# Antibody Fv variants against Campylobacter lactoferrin binding protein

Target, Campylobacter lactoferrin binding protein: MKKSLLFVALCAFAGQLAAAEMPAACEEYKKVSYDFIDSMAKQAQAQGKKDFDVAATKKEFEADYASIKKMSKEEQESTCNQGIAEVKELENMLKMMGSIK

Starting Fv (chains H: and L:, each numbered sequentially; target residues take no prefix): VH: EVQLVESGGGVVQPGRSLRLSCAASGFAFFFATMHWVRQAPGKGLEWVAVILFNGSLKYYADSVKGRFTISRDNSKSTLYLQMNNLRAEDTAVYYCARNVYYDSDDDDDYYYAIAYWGQGTLVTVSS VL: QSVLTQPPSVSAAPGQKVTISCSGSSSLIGSDSLSWYQQLPGTAPKLLIYDVSKRPSGIPDRFSGSKSGTSATLGITGLQTGDEADYYCGTPDSSLNRYVFGGGTKLTVL

Predicted complex (target, then binder):
Amino acid sequence: MKKSLLFVALCAFAGQLAAAEMPAACEEYKKVSYDFIDSMAKQAQAQGKKDFDVAATKKEFEADYASIKKMSKEEQESTCNQGIAEVKELENMLKMMGSIK
Amino acid sequence: EVQLVESGGGVVQPGRSLRLSCAASGFAFFFATMHWVRQAPGKGLEWVAVILFNGSLKYYADSVKGRFTISRDNSKSTLYLQMNNLRAEDTAVYYCARNVYYDSDDDDDYYYAIAYWGQGTLVTVSS
Amino acid sequence: QSVLTQPPSVSAAPGQKVTISCSGSSSLIGSDSLSWYQQLPGTAPKLLIYDVSKRPSGIPDRFSGSKSGTSATLGITGLQTGDEADYYCGTPDSSLNRYVFGGGTKLTVL
Repeated sequence: MKKSLLFVALCAFAGQLAAAEMPAACEEYKKVSYDFIDSMAKQAQAQGKKDFDVAATKKEFEADYASIKKMSKEEQESTCNQGIAEVKELENMLKMMGSIK
Repeated sequence: EVQLVESGGGVVQPGRSLRLSCAASGFAFFFATMHWVRQAPGKGLEWVAVILFNGSLKYYADSVKGRFTISRDNSKSTLYLQMNNLRAEDTAVYYCARNVYYDSDDDDDYYYAIAYWGQGTLVTVSS
Repeated sequence: QSVLTQPPSVSAAPGQKVTISCSGSSSLIGSDSLSWYQQLPGTAPKLLIYDVSKRPSGIPDRFSGSKSGTSATLGITGLQTGDEADYYCGTPDSSLNRYVFGGGTKLTVL
């Protein structure tokens, strides 16, 4: 296990650096987006609403995120920073309207 | 670069239906708040509808409620407007537009502005 | 009829200053979310001012915005012939979950 785990970790790390070097802003965008989607699911359940389909929603996000990977690195950084801002402001707007806590 | 390209406009008779499309590129479409705004010939801007992120929240102008449906396909980065039971007063250029949320100087406030606009598609409802 | 009221037209000579008013209820004007849009002849609208007084990148500082009471004001100094356009105020109306535009003001540069 130790040798196999180390080999997998090194290959995965090298692969990520070589194949898909995205700006740090895009890793943050993905994190805040997943946290928001999880928060929406939690709120829906707490309010007794119909189940929020977390898996389907994250799959839609991943499709959109994949389109960002096709952009230039300058466009990726700008797009991901703008996405972070939109998630934050959307969350604030929904809280004020009473749609989420 | 943000691009919004509307299509599907044309000449239709009253009572008929038409579906507008807006192809979006150059931004993270999934969380983008999207609008339709129309402008009758020689008239001012009229807000028509808005759709939030995955279509969970949609709002309409009173003039189109029950007749128009805003929708989106996030996998295609495309916004739609289904227009049913069209009337002569629906004749307009229809703009696809993207909202941008701006930080308030006061963290307790939020606001948004319609920052990006397509070039529009003309819908003419005429007998 | 618009719930945001603008004068139908204003005019001024090149180099002068003009103001365009936008009046509405205290709830509409009192929010910090009011924007101004410029529509040049034959083109789509363009965001000119947001958050009452802030300019997007690329908008020169001769365009300014302010509000007081039940009125918001767009100011344009150093008028140029290229400023001849229609101008709209717009703001979200959170009480009705909608966006509202003013009726528009045609600026003529004489």

All structures and effects on binding here were computational predictions, not measurements.

## CDR-H1 and CDR-H3 against the target helices

The H:F30P mutant was predicted to bind less tightly than its parent, the starting Fv. H:F30 had packed on I37, E60, F61 and D64, with a backbone hydrogen bond to D64. Proline lacks both the aromatic ring and a backbone NH, which may explain the loss, but the mutant could not be placed reliably.

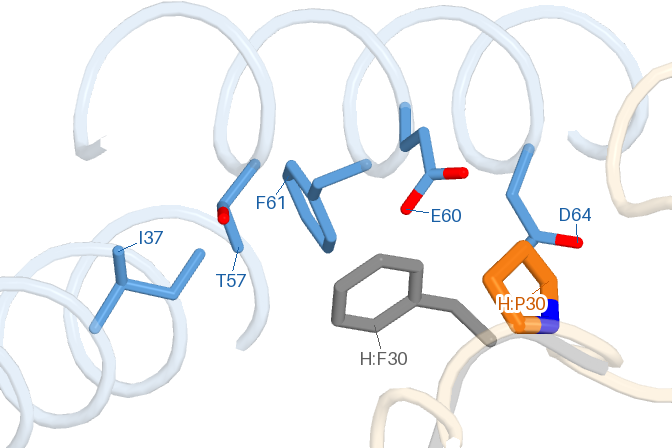
H:F30P overlaid on the parent's pose near I37, E60, F61 and D64, with the old side chain gray, the new one orange and the target blue. These views use one predicted model apiece and draw its polar contacts as dashes; the text counts only contacts that most of the models share.

H:V100F came out as a likely tighter binder in the model and became the parent, the design on which further changes were built. Valine had made no consistent contact, whereas phenylalanine reached E89 and M93. H:Y101 left the target while H:Y102 gained Q82 and H:Y110 gained E86 and E89, so the benefit may have involved repacking across CDR-H3.

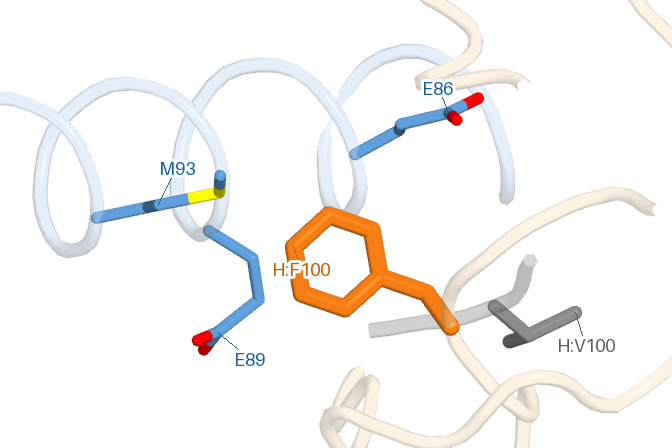
H:V100F with target residues E86, E89 and M93.

For H:F29I+H:F31Y+L:S95A, the computed verdict was destabilizing. H:I29 made a backbone hydrogen bond to D64, and L:A95 gave up a faint contact with M97. H:Y31 hydrogen-bonded to the S33 backbone but lost F61. A hydroxyl may fit that largely hydrophobic pocket poorly, though it was not tested alone.

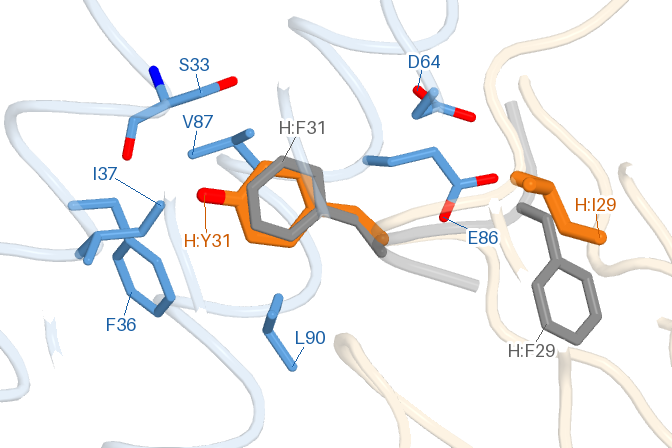
H:F31Y and H:F29I among S33, F36, D64 and V87.

H:F29R+H:D108W was predicted to bind more weakly than the parent. Both positions had only grazed the target. Now arginine formed a salt bridge with D64 and a hydrogen bond to S67, and tryptophan covered I84, A85 and K88. However, H:F30 lost I37 and H:Y110 lost E86, so the additions may have disturbed packing elsewhere.

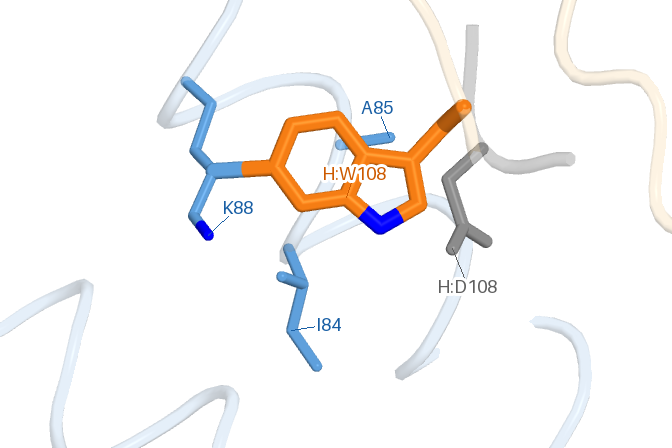
H:D108W beside I84, A85 and K88.

H:F31W was modelled as roughly on par with the parent and was not kept. The indole retained the phenylalanine's partners, added I37 and L90, and hydrogen-bonded to Y29 and S33. Meanwhile H:F30 lost I37 and H:F53 lost F36, perhaps cancelling the gain.

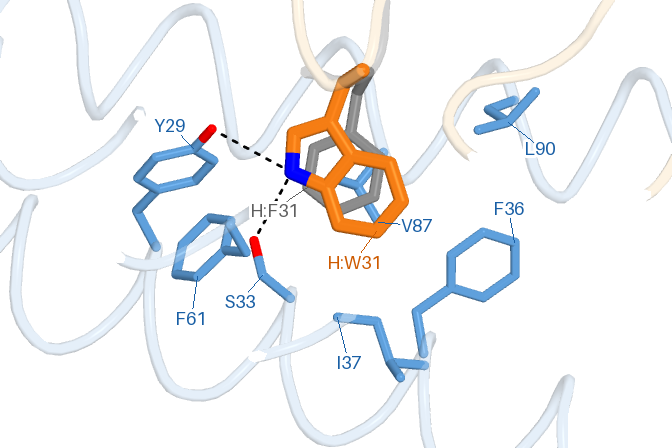
H:F31W surrounded by Y29, S33, F36, I37, F61, V87 and L90.

## CDR-H2 and the CDR3 loops

The prediction for H:F53L+H:F100L+H:D108Y was strongly destabilizing. H:L53 still met F36, M40 and L90, H:L100 traded M93 for E86, and H:Y108 reached N81. Leucines may fill these sites less fully than aromatic rings, but the contacts did not account for so large a drop.

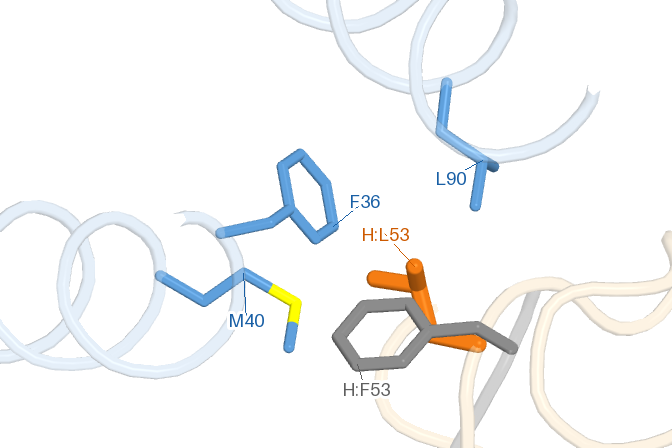
H:F53L against F36, M40 and L90.

H:N54S+H:Y102T+H:Y110S was expected to bind far less tightly than the parent. H:N54 had merely brushed F52, but both tyrosines had lain on Q82 and A85, and H:Y110 had also covered E86 and E89 and hydrogen-bonded to the Q82 backbone. The small replacements gave this up, and H:S110 reaching M93 apparently did not compensate.

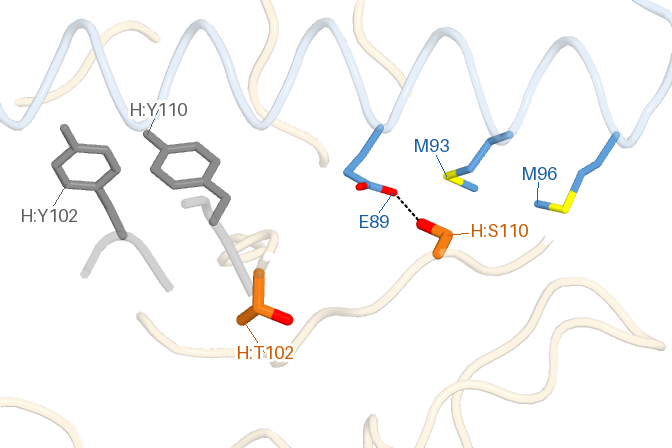
H:Y110S and H:Y102T near E89, M93 and M96, with the parent overlaid on the mutant's pose.

H:D109Y+H:Y110D+L:L96F was modelled as likely tighter and became the parent. H:D109 had sat close to the like-charged E89, whereas tyrosine hydrogen-bonded to that glutamate and packed on it and A85. H:D110 made no lasting contact, and H:F100 took over packing on Q82, A85 and E86. L:F96 kept M96 but not M93. Relieved repulsion is a plausible cause, although no change was isolated.

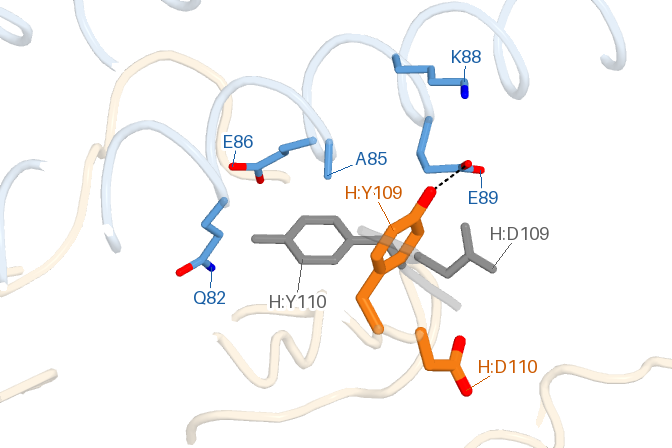
H:D109Y and H:Y110D along Q82, A85, E86, K88 and E89.

## CDR-H1 and the surface around Y29 and D64

H:A28F was computed to be strongly destabilizing. Alanine had sat lightly against Y29, D64, I68 and T79, and phenylalanine packed on all of them plus Y65. The added contacts did not explain the loss, but the ring may have been too bulky for this spot.

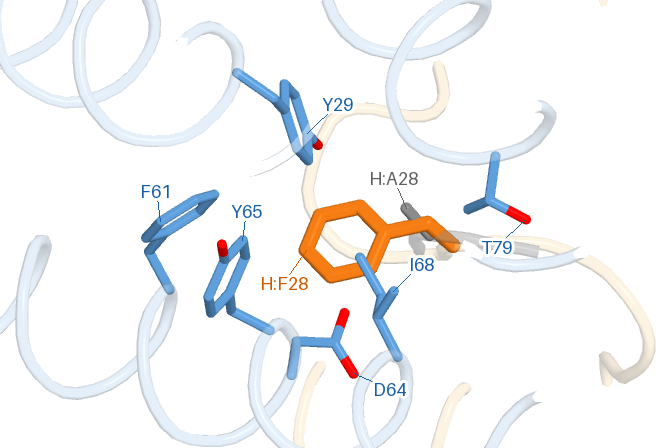
H:A28F among Y29, D64, Y65, I68 and T79.

H:F30K+H:F100L+H:Y109F was predicted to bind much more weakly than the parent. It removed the H:F30 ring from F61, the H:F100 ring from Q82, A85 and E86, and the hydroxyl of H:Y109, the hydrogen-bond partner of E89. The resulting pose was too uncertain to read new contacts or assign blame.

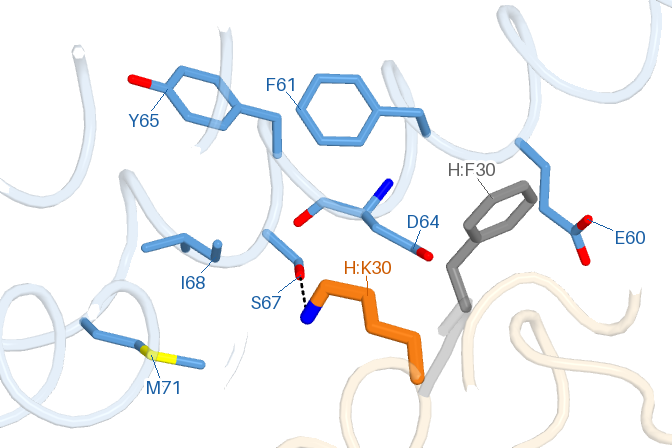
H:F30K with E60, F61, D64 and I68.

H:A28P+H:F31W came out as likely tighter in the prediction and became the parent. Proline turned light contacts with I68 and T79 into real packing, while tryptophan again hydrogen-bonded to Y29 and S33 and reached L90. Since H:F31W had been neutral in an earlier parent, the gain could reflect the proline, the pairing or the altered background.

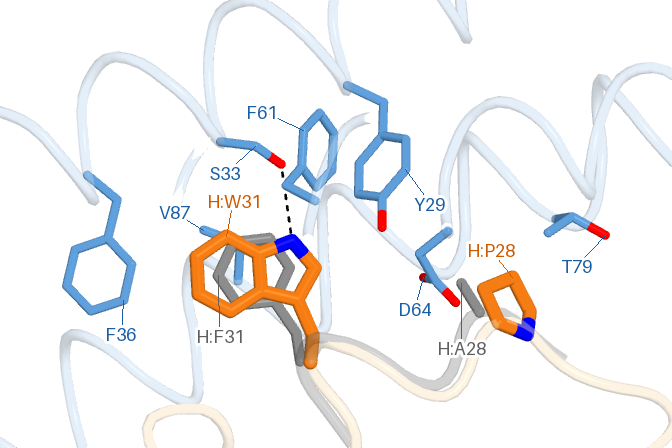
H:A28P and H:F31W with Y29, S33, F36, F61 and T79.

The computed effect of H:P28T+H:F30Y+L:F96W was destabilizing. Threonine kept I68 but exchanged T79 for D64, while both aromatic replacements kept their predecessors' partners. Losing proline's rigidity or its T79 contact might have mattered, but the contacts gave no clear answer.

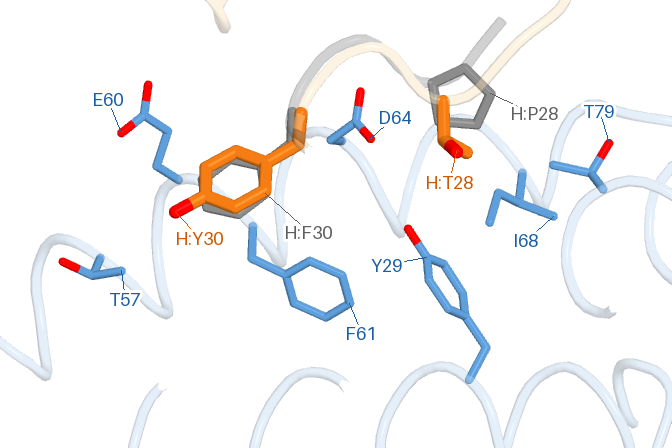
H:P28T and H:F30Y near E60, F61, D64, I68 and T79.

## The L90 to M97 stretch

H:T33D+L:S95Y was predicted to bind far less tightly than the parent. Neither new side chain held a contact, and the pose shifted, with H:L52 losing L90 and M93 and H:P28 losing I68. H:T33 had lain near E86 and L90, probably a poor setting for a carboxylate, though the light-chain change may have contributed.

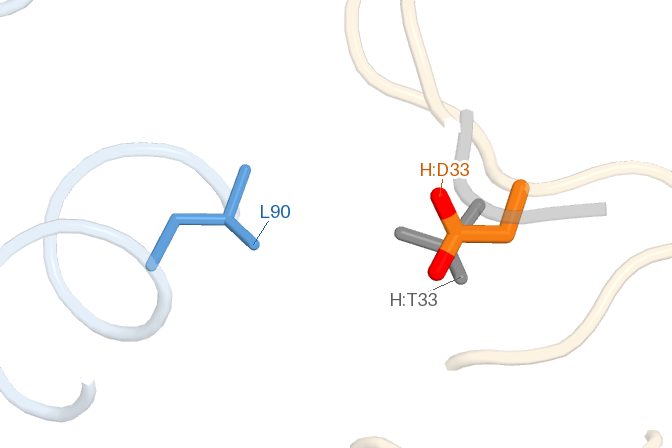
H:T33D with target residue L90.

H:Y59N looked about level with the parent in the model and was not carried forward. Tyrosine had packed on M97 and asparagine did not, suggesting that this contact contributed little.

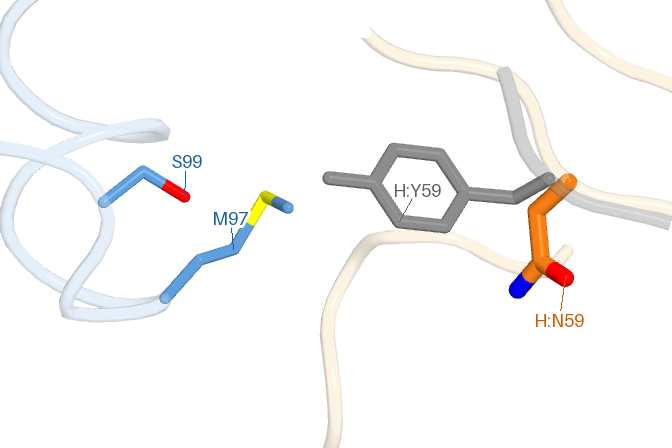
H:Y59N near M97 and S99.

For H:T33M+H:Y112R, the predicted verdict was destabilizing. Methionine reached M93, but arginine gave up the tyrosine's packing on that same residue. H:Y111 gained E86, while H:P28 lost I68. The nonpolar M93 may be better served by an aromatic neighbour than by a charged one.

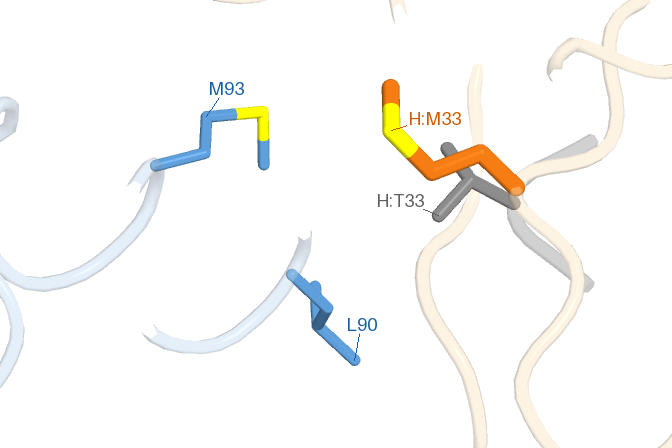
H:T33M beside L90 and M93.

## The Q82 and F61 patches

H:S104Y was predicted to bind about as tightly as the parent, which stayed in place. Serine had only skimmed S78, whereas tyrosine packed on S78 and Q82 and hydrogen-bonded to Q82. Why that brought no benefit was not evident from the contacts.

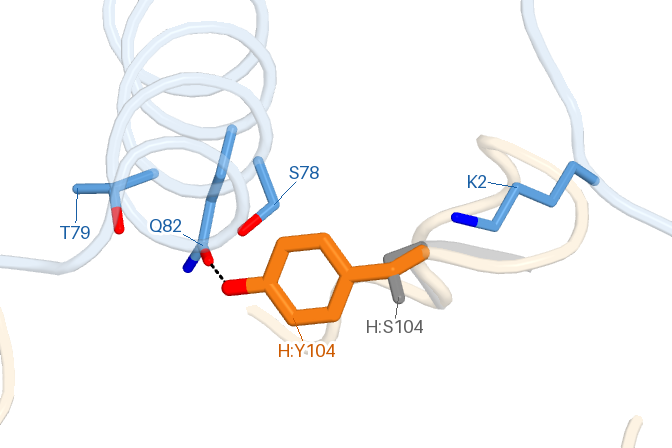
H:S104Y with S78, T79 and Q82.

H:F30A+H:Y102F was modelled as likely looser than the parent. Alanine kept E60 and the backbone hydrogen bond to D64 but lost packing on F61 and D64, and H:W31 lost L90. H:F102 retained N81 and Q82 and added A85, leaving the missing H:F30 ring as the likelier, though unproven, cause.

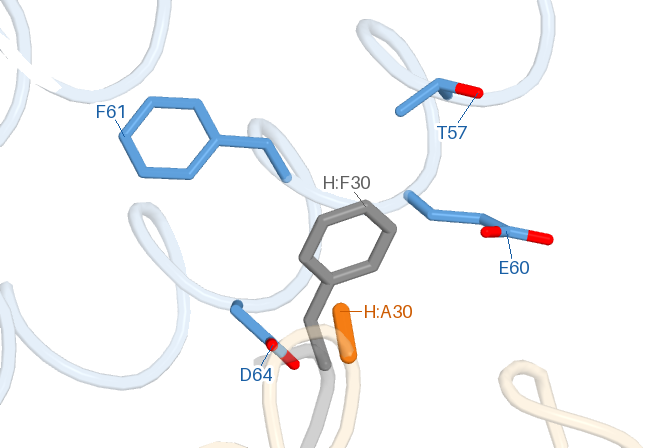
H:F30A facing T57, E60, F61 and D64.

## The whole interface

The best design carried H:A28P+H:F31W+H:V100F+H:D109Y+H:Y110D+L:L96F. It was predicted to bind far more tightly than the starting Fv, with a confidently modelled interface.

Its sequence: VH: EVQLVESGGGVVQPGRSLRLSCAASGFPFFWATMHWVRQAPGKGLEWVAVILFNGSLKYYADSVKGRFTISRDNSKSTLYLQMNNLRAEDTAVYYCARNFYYDSDDDDYDYYAIAYWGQGTLVTVSS VL: QSVLTQPPSVSAAPGQKVTISCSGSSSLIGSDSLSWYQQLPGTAPKLLIYDVSKRPSGIPDRFSGSKSGTSATLGITGLQTGDEADYYCGTPDSSFNRYVFGGGTKLTVL

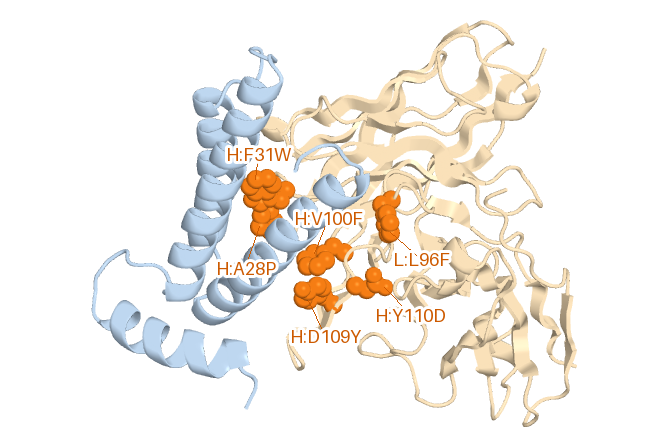
The final complex, with the target pale blue, the binder pale orange and side chains that differ from the start as orange spheres.

In CDR-H1, the predictions favored a compact H:P28 against I68 and T79, phenylalanine at H:30 on E60, F61 and D64, and a large aromatic at H:31 in the pocket lined by Y29, F36, F61 and V87. Backbone hydrogen bonds tied this loop to D64. Alongside it, hydrophobic H:L52 and H:F53 together covered M40, L90, M93 and L94.

Along the target from N81 to M96, they favored aromatic side chains: H:F100, H:Y102, H:Y109, H:Y111, H:Y112 and L:F96. The acidic residues there had complementary partners, with H:R98 bridging to E86 and H:Y109 hydrogen-bonding to E89.

The predictions argued against a bulky ring at H:28 and proline at H:30. Less directly, through combined changes, they also disfavored other replacements of H:F30, acids near E86 or E89, and smaller side chains in place of contacting aromatics. Extra contacts alone did not ensure better predicted binding, so check what the neighbouring residues lose whenever a side chain grows.